# Nanobody substitutions against a putative tRNA methyltransferase

The target was a putative tRNA (cytidine(34)-2'-O)-methyltransferase.

Target sequence: MLNIVLVEPEIPNNTGNIGRLCVGTESRLHLIRPFGFLIDDKNLKRSGLDYWVHLDVTEYENVDEWIKNIPDLSRVFLTSSHAEKSYLEIVFQDDDWLVFGKESVGLGKDVLDRFENHLTIPMSKLIRSFNIANSVAFVVGEAKRQITLKK

Starting nanobody, numbered sequentially: EVQLVESGGGVVQPGGSLRLSCAASGFTFSNAAMYWYRQAAGIERELIASIFRDGSTYYVDSVKGRFTISRDNSENTMYLQMNSLRAEDTGLYYCTARQLYFDSSNKIRTDRYWGQGTLVTVSS

In silico complex, binder last:
């Protein structure tokens, strides 16, 4: 199973869509506070989340609390538009950590500084970013493709 | 010129203790994340402990509870206190520093510096 991490997510619909993706791909979801929204059933139901009861989700007060639970920091991959290396260049494994920043500004330097692996999602010059749910889908899709093929 | 100089390695019996030091120069020590890596014969270097700019730490499971990483920014020195040493702890211990910044094209760059290593031998 993959571990999907949202650092300080700001938009409830995006988090809800990513939760659906995690249920459908049998991935674990990790949410690092603070959030830009309240986690309750009403907000989640508005984003279409009857599946939320099936979600393996963990919340953390901050990045430091999350890092303490990571068995191998070298298997943590942070996404950033500032990274040189594409996610397409990575050989993914089960239990990998795929990390996504907040919608407004992505991952800050203080988080990027903690880890060695930074990945970009290739895009045309006509845009600056994808919606975070689409970014998760790109990276999880490729990782699940590789793991399913065993090669 | 950047220099990382490890010291404190040696021969010790199982169950013993050693304290490694890493003296740093040629960069702003307080801005760097600092690490200890270990390399046993015939094996790739492995991370064993990290200490970040804010003093927070990370340990791999094999050393957790036995090793303590620390830093003294006023002395530009990082330490590794190794207790309850085991035969599998034998190897070259490397100090490394990593600095992350954004270049003029707003791309992530990471500068990494390595020491030459200090040998730790745990044998009966």
């Amino acid at each position: 199973m993959l571990n999907i991490v949202l650092v300080e997510p700001e938009i409830p619909n995006n988090t809800g869509n990513i939760g659906r993706l995690c249920v459908g791909t049998e991935s674990r979801l990790h949410l690092i506070r603070p959030f830009g929204f309240l986690i309750d059933d009403k907000n989640l139901k508005r984003s279409g989340l009857d599946y939320w009861v099936h979600l393996d989700v963990t919340e953390y007060e901050n990045v430091d609390e999350w890092i303490k639970n990571i068995p191998d920091l070298s298997r943590v991959f942070l996404t950033s538009s500032h990274a040189e290396k594409s996610y397409l260049e990575i050989v993914f494994q089960d239990d990998d950590w795929l990390v996504f920043g907040k919608e407004s500004v992505g991952l800050g330097k203080d988080v990027l500084d903690r880890f060695e692996n930074h990945l970009t999602i290739p895009m045309s010059k006509l845009i600056r970013s994808f919606n975070i749910a689409n970014s998760v889908a790109f990276v999880v899709g490729e990782a699940k493709r590789q793991i399913t093929l065993k090669k | 010129e950047v220099q990382l100089v490890e010291s404190g390695g040696g021969v010790v019996q199982p169950g013993g203790s050693l304290r490694l030091s890493c003296a740093a120069s040629g960069f702003t020590f307080s801005n760097a994340a600092m690490y200890w890596y270990r390399q046993a014969a015939g094996i790739e270097r492995e991370l064993i402990a990290s200490i970040f700019r804010d003093g927070s730490t990370y340990y791999v499971d094999s050393v957790k509870g036995r090793f303590t990483i620390s830093r003294d920014n006023s002395e530009n020195t990082m330490y590794l206190q190794m207790n309850s040493l085991r035969a599998e702890d034998t190897g070259l211990y490397y100090c490394t520093a990593r600095q992350l910044y954004f270049d003029s094209s707003n791309k992530i760059r990471t500068d990494r510096y390595w020491g030459q290593g200090t040998l730790v031998t745990v044998s009966s």

All structures and binding effects were computed rather than measured.

## Step 1: Y58N

Judged against the starting design, the first parent, Y58N conferred essentially no change in predicted binding. In CDR2, Y58 had hydrogen-bonded to the backbone of target I70 and P71 and rested against L73, whereas asparagine only grazed L73. Elsewhere, binder Y37 and D54 lost their bonds to target E116 and R114, while binder R53 gained packing against target K109 and binder R98 a salt bridge to target E116. These gains may have offset the losses. Y58 was kept.

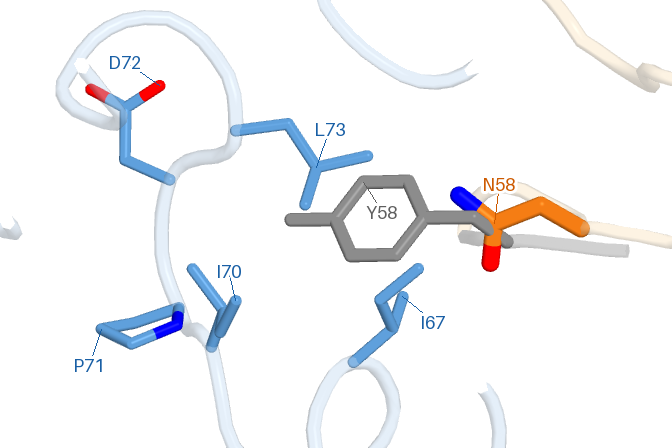
Y58N beside target I67, I70, P71, D72 and L73, with the old side chain gray, the new one orange and target residues blue. Here and below, any dashes link polar atoms that lie close in one sampled model; the text goes by what most predictions agree on, which may be fewer bonds.

## Step 2: K107E

K107E produced weaker predicted binding. The CDR3 lysine had lain against target H82 and E84. Glutamate left E84 but hydrogen-bonded to H82 and formed a salt bridge with target R128. In the altered pose, binder D54 lost its salt bridge to target R114 and binder Y58 its bond to target I70, which may have outweighed new packing around target F115 and E116. K107 stayed.

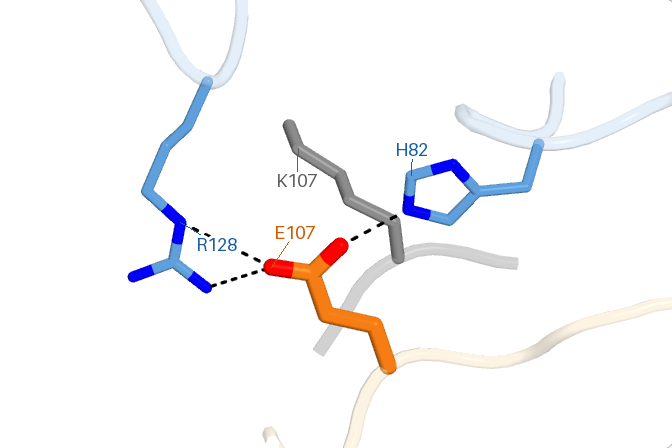
K107E with target H82 and R128, the old binder laid onto the new pose.

## Step 3: D111S

The D111S variant showed about the same modelled binding as the parent. Neither residue made a lasting target contact from this CDR3 position, which probably explains why removing the charge mattered little. The substitution was not adopted.

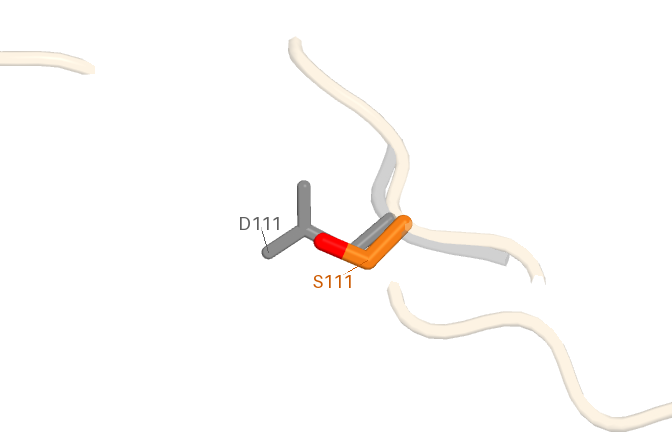
D111S, with no target residue near enough to draw.

## Step 4: R53E

For the R53E variant, computed binding strength fell sharply. In CDR2, R53 had formed a salt bridge with target D113, despite lying near the positive K109 on the same helix. The variant could not be placed reliably, plausibly because glutamate turned attraction to D113 into repulsion. R53 was retained.

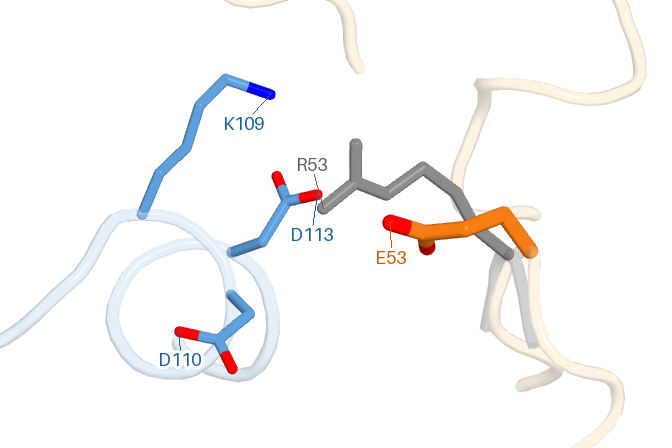
R53E laid onto the parent's pose, with target K109, D110 and D113.

## Step 5: I108L

Relative to the parent, I108L conferred greatly diminished predicted binding. I108 in CDR3 had made a backbone-to-backbone hydrogen bond with target H82 and nestled against H82, L112 and H118. No dependable pose emerged with leucine. Since the two side chains differ in branching rather than size, the site appeared sensitive to shape. Isoleucine remained.

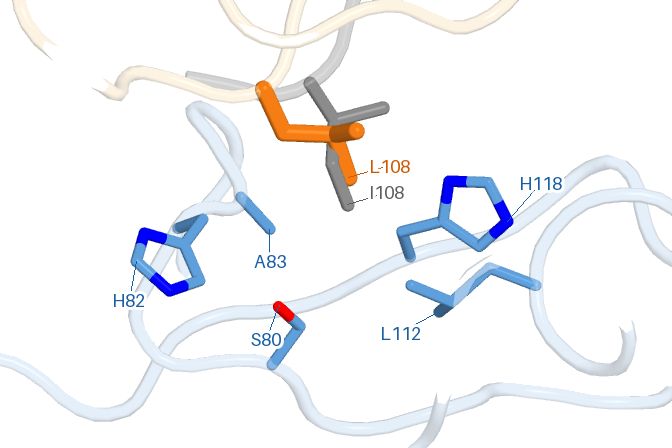
I108L among target S80, H82, A83, L112 and H118.

## Step 6: R98D

R98D produced far weaker modelled binding. The CDR3 arginine had hydrogen-bonded to the backbone of target D113 and F115 and lain along E116. The variant's placement was uncertain. Aspartate is shorter, cannot donate those bonds and would bring negative charge to an acidic patch, any of which could explain the loss. The parent was unchanged.

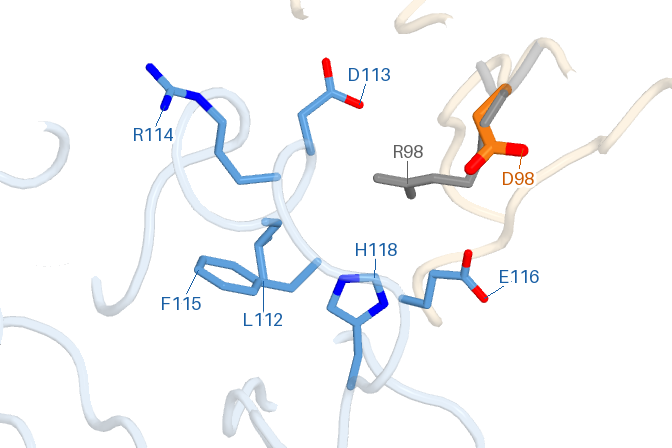
R98D laid onto the parent's pose, with target L112 through E116 and H118.

## Step 7: F102Q

The F102Q variant showed greatly reduced predicted binding. F102 in CDR3 had packed against target H82, K109 and L112, and no credible pose was found without it. A flexible, polar glutamine probably could not replace the ring's broad nonpolar surface. F102 was kept.

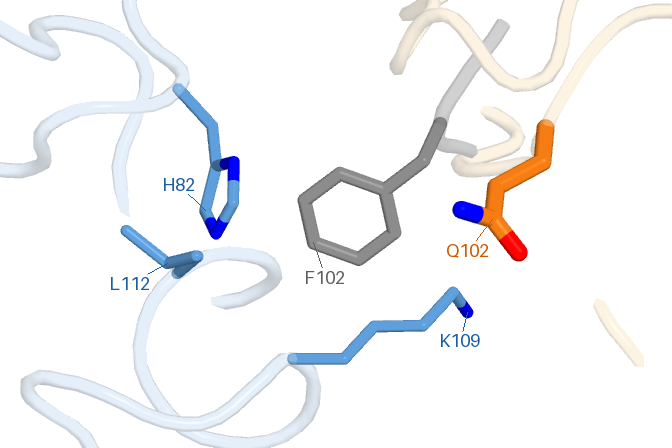
F102Q laid onto the parent's pose, with target H82, K109 and L112.

## Step 8: A33N

For the A33N variant, predicted binding strength grew. The CDR1 alanine had made no consistent target contact, whereas asparagine hydrogen-bonded to both the backbone and the side chain of target D113. The longer, polar side chain apparently reached partners unavailable to a methyl group. This variant became the parent.

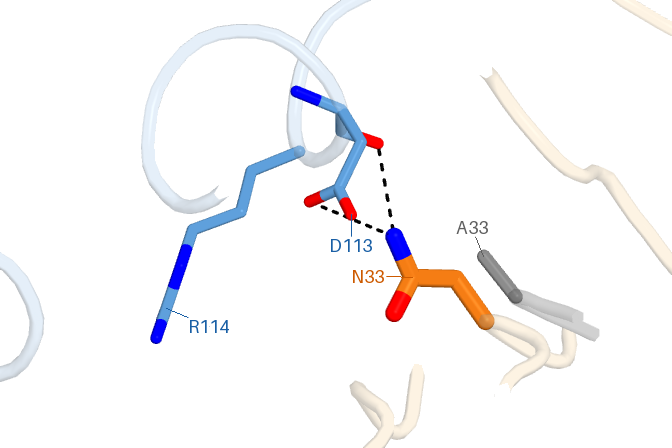
A33N beside target D113 and R114.

## Step 9: S50N

Judged against the new parent, S50N conferred improved computed binding. Serine and asparagine alike only brushed target L73 from this CDR2 position, so direct contacts did not explain the gain. Binder R53 no longer sat close to target K109, which may have eased repulsion. S50N was carried forward with A33N.

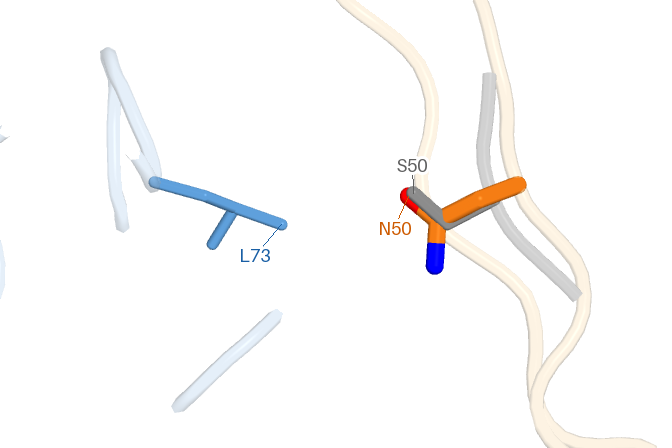
S50N beside target L73.

## Step 10: S56G

S56G left predicted binding essentially unaltered. In this parent, the CDR2 serine had hydrogen-bonded to target R114, while glycine made no persistent contact. That bond therefore seemed to contribute little. S56 was retained.

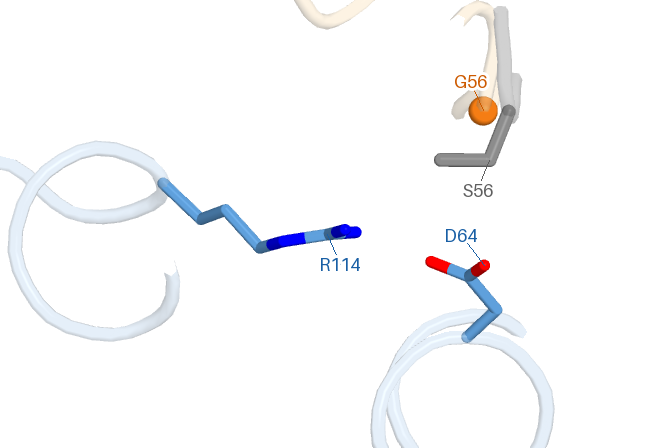
S56G with target D64 and R114.

## Step 11: D54N

The D54N variant showed improved modelled binding. D54 in CDR2 had formed a salt bridge with target R114 but also sat near the like-charged target D64. Asparagine gave up the bridge and hydrogen-bonded to D64. Replacing repulsion with a bond apparently outweighed that cost, even though binder S56 also lost its bond to target R114 and binder R53 again approached target K109. D54N joined the parent.

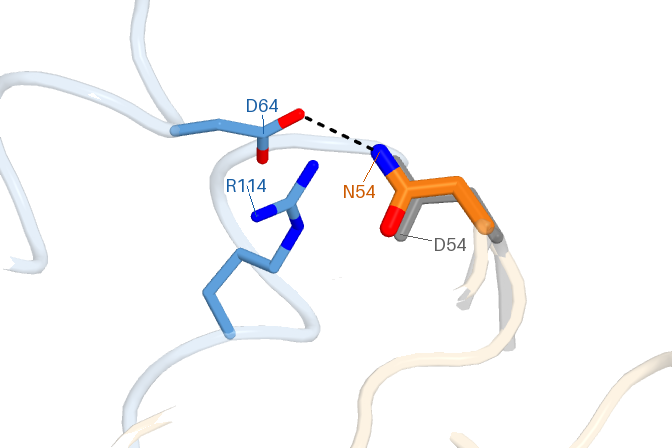
D54N with target D64 and R114.

## Step 12: F102Q

With F102Q in the updated parent, expected binding strength dropped steeply. The ring had still rested against target H82, K109 and L112, and the variant again lacked a reliable pose. The added asparagines evidently could not compensate for this packing, and F102 stayed.

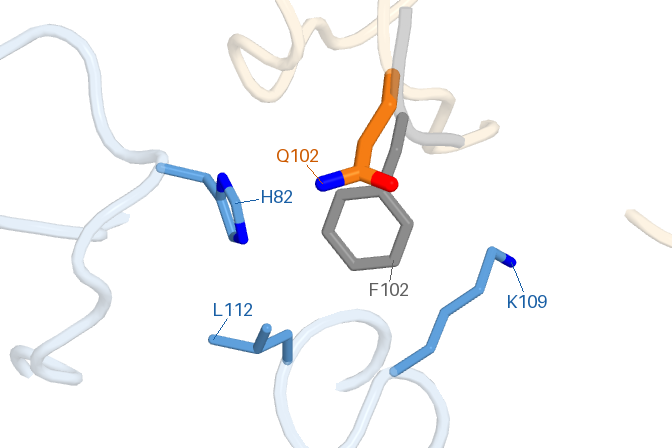
F102Q with target H82, K109 and L112.

## Step 13: R109K

Compared with the parent, R109K conferred no appreciable change in predicted binding. Both residues formed a salt bridge from CDR3 to target E84, suggesting that either positive group could serve. The binder kept R109.

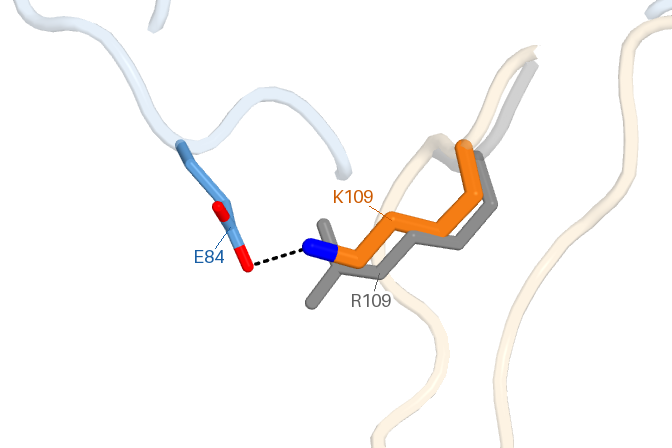
R109K beside target E84.

## Step 14: Y58K

Y58K produced much weaker computed binding. Tyrosine had packed against target I67 and L73 and bonded to the backbone of I70 and P71, and the lysine variant could not be positioned with confidence. Because asparagine had been tolerated, albeit in an earlier parent, losing the ring seemed an incomplete explanation. A positive charge beside these nonpolar residues may have been the greater problem. Y58 remained.

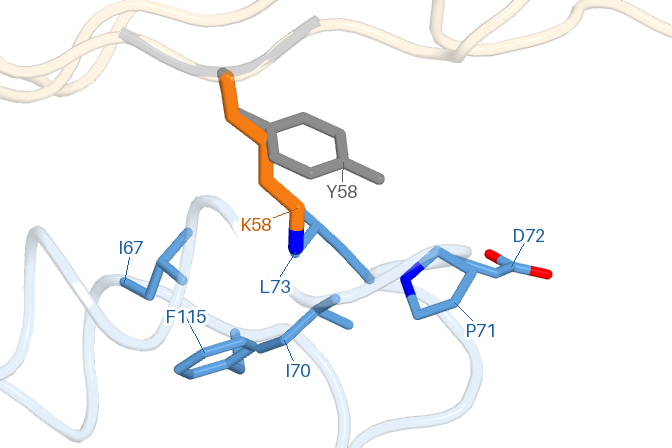
Y58K laid onto the parent's pose, with target I67, I70 through L73 and F115.

## Step 15: I108L

The I108L variant of this parent showed reduced predicted binding, a smaller loss than in step 5. Leucine preserved the backbone bond to target H82 and the packing against H82, A83, L112 and H118. However, binder F102 lost contact with target L112, and binder K107 with target H82. The altered branching may thus have disturbed neighboring side chains, a cost not repaid by binder R53 moving away from target K109. I108 was kept.

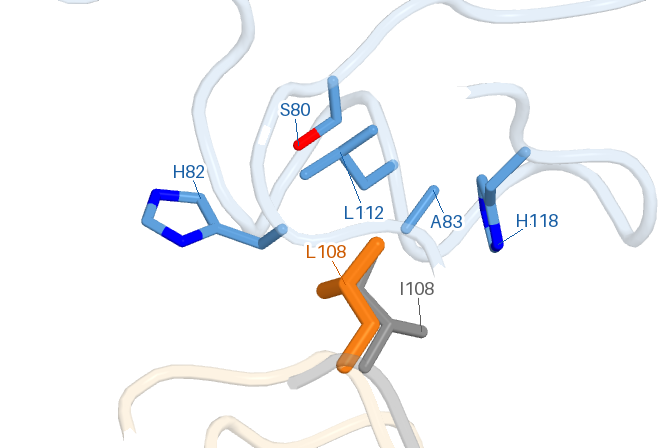
I108L with target S80, H82, A83, L112 and H118.

## Step 16: F52I

For the F52I variant, modelled binding strength declined. The CDR2 phenylalanine had spanned target I67 and R114, which lie on separate helices, whereas isoleucine touched only R114. The smaller, branched side chain probably lacked the reach to cover both. The substitution was set aside.

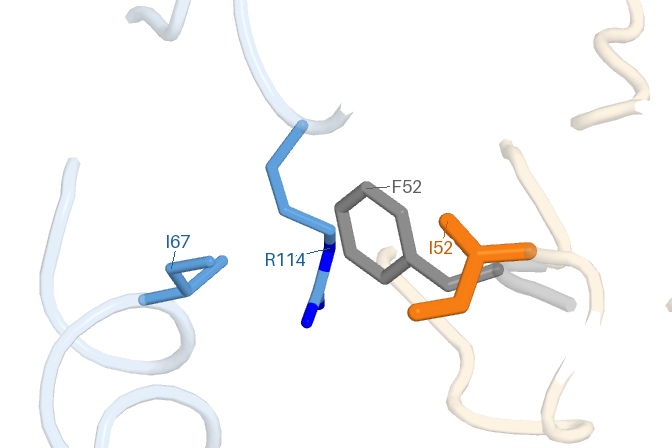
F52I with target I67 and R114.

## Step 17: L100H

Judged against the parent, L100H conferred greatly diminished predicted binding. L100 in CDR3 had packed against target K109, L112 and D113, with its backbone hydrogen-bonded to K109. Histidine contacted only D113, bonding to its backbone. Binder F102 also lost target L112, and binder R98 traded its bond to the target F115 backbone for a salt bridge with E116. The polar ring appeared to disrupt the nonpolar cluster around target L112. L100 was retained.

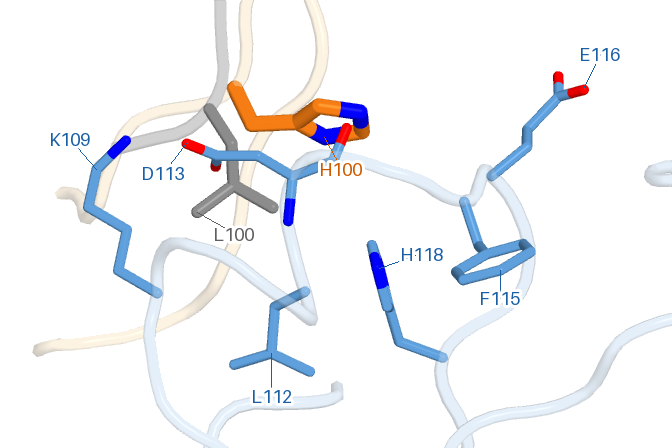
L100H with target K109, L112, D113, F115, E116 and H118.

## The design carrying A33N, S50N and D54N

The best design overall combined A33N, S50N and D54N. It was predicted to bind far better than the starting nanobody, with a confidently modelled interface.

Final sequence: EVQLVESGGGVVQPGGSLRLSCAASGFTFSNANMYWYRQAAGIERELIANIFRNGSTYYVDSVKGRFTISRDNSENTMYLQMNSLRAEDTGLYYCTARQLYFDSSNKIRTDRYWGQGTLVTVSS

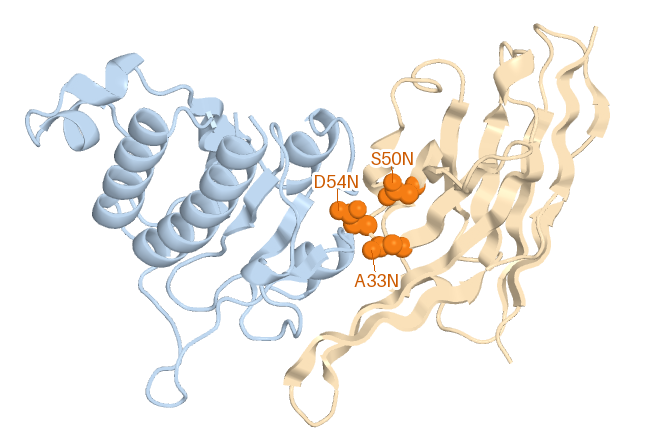
The final complex, with the target pale blue, the binder pale orange and the side chains changed by A33N, S50N and D54N as orange spheres.

## What the predictions favored

The predictions favored closely fitted nonpolar side chains in CDR3 around target H82 and L112: leucine at binder position 100, phenylalanine at 102 and isoleucine at 108. In CDR2, they favored phenylalanine at 52 to span target I67 and R114.

Around the acidic target residues D110, D113 and E116, they favored arginine at binder positions 53 and 98, with asparagine at 33 bonding to the target D113 backbone. Neutral asparagine was preferred to aspartate at 54, facing target D64, and to serine at 50 for less clear reasons. The binder tolerated glycine at 56, asparagine at 58, lysine at 109 and serine at 111.

The predictions argued against acidic residues at binder positions 53, 98 and 107, lysine at 58, and polar replacements at 100 and 102. Even nonpolar exchanges at 52 and 108 were disfavored, suggesting that this surface selects for side-chain shape as well as hydrophobicity.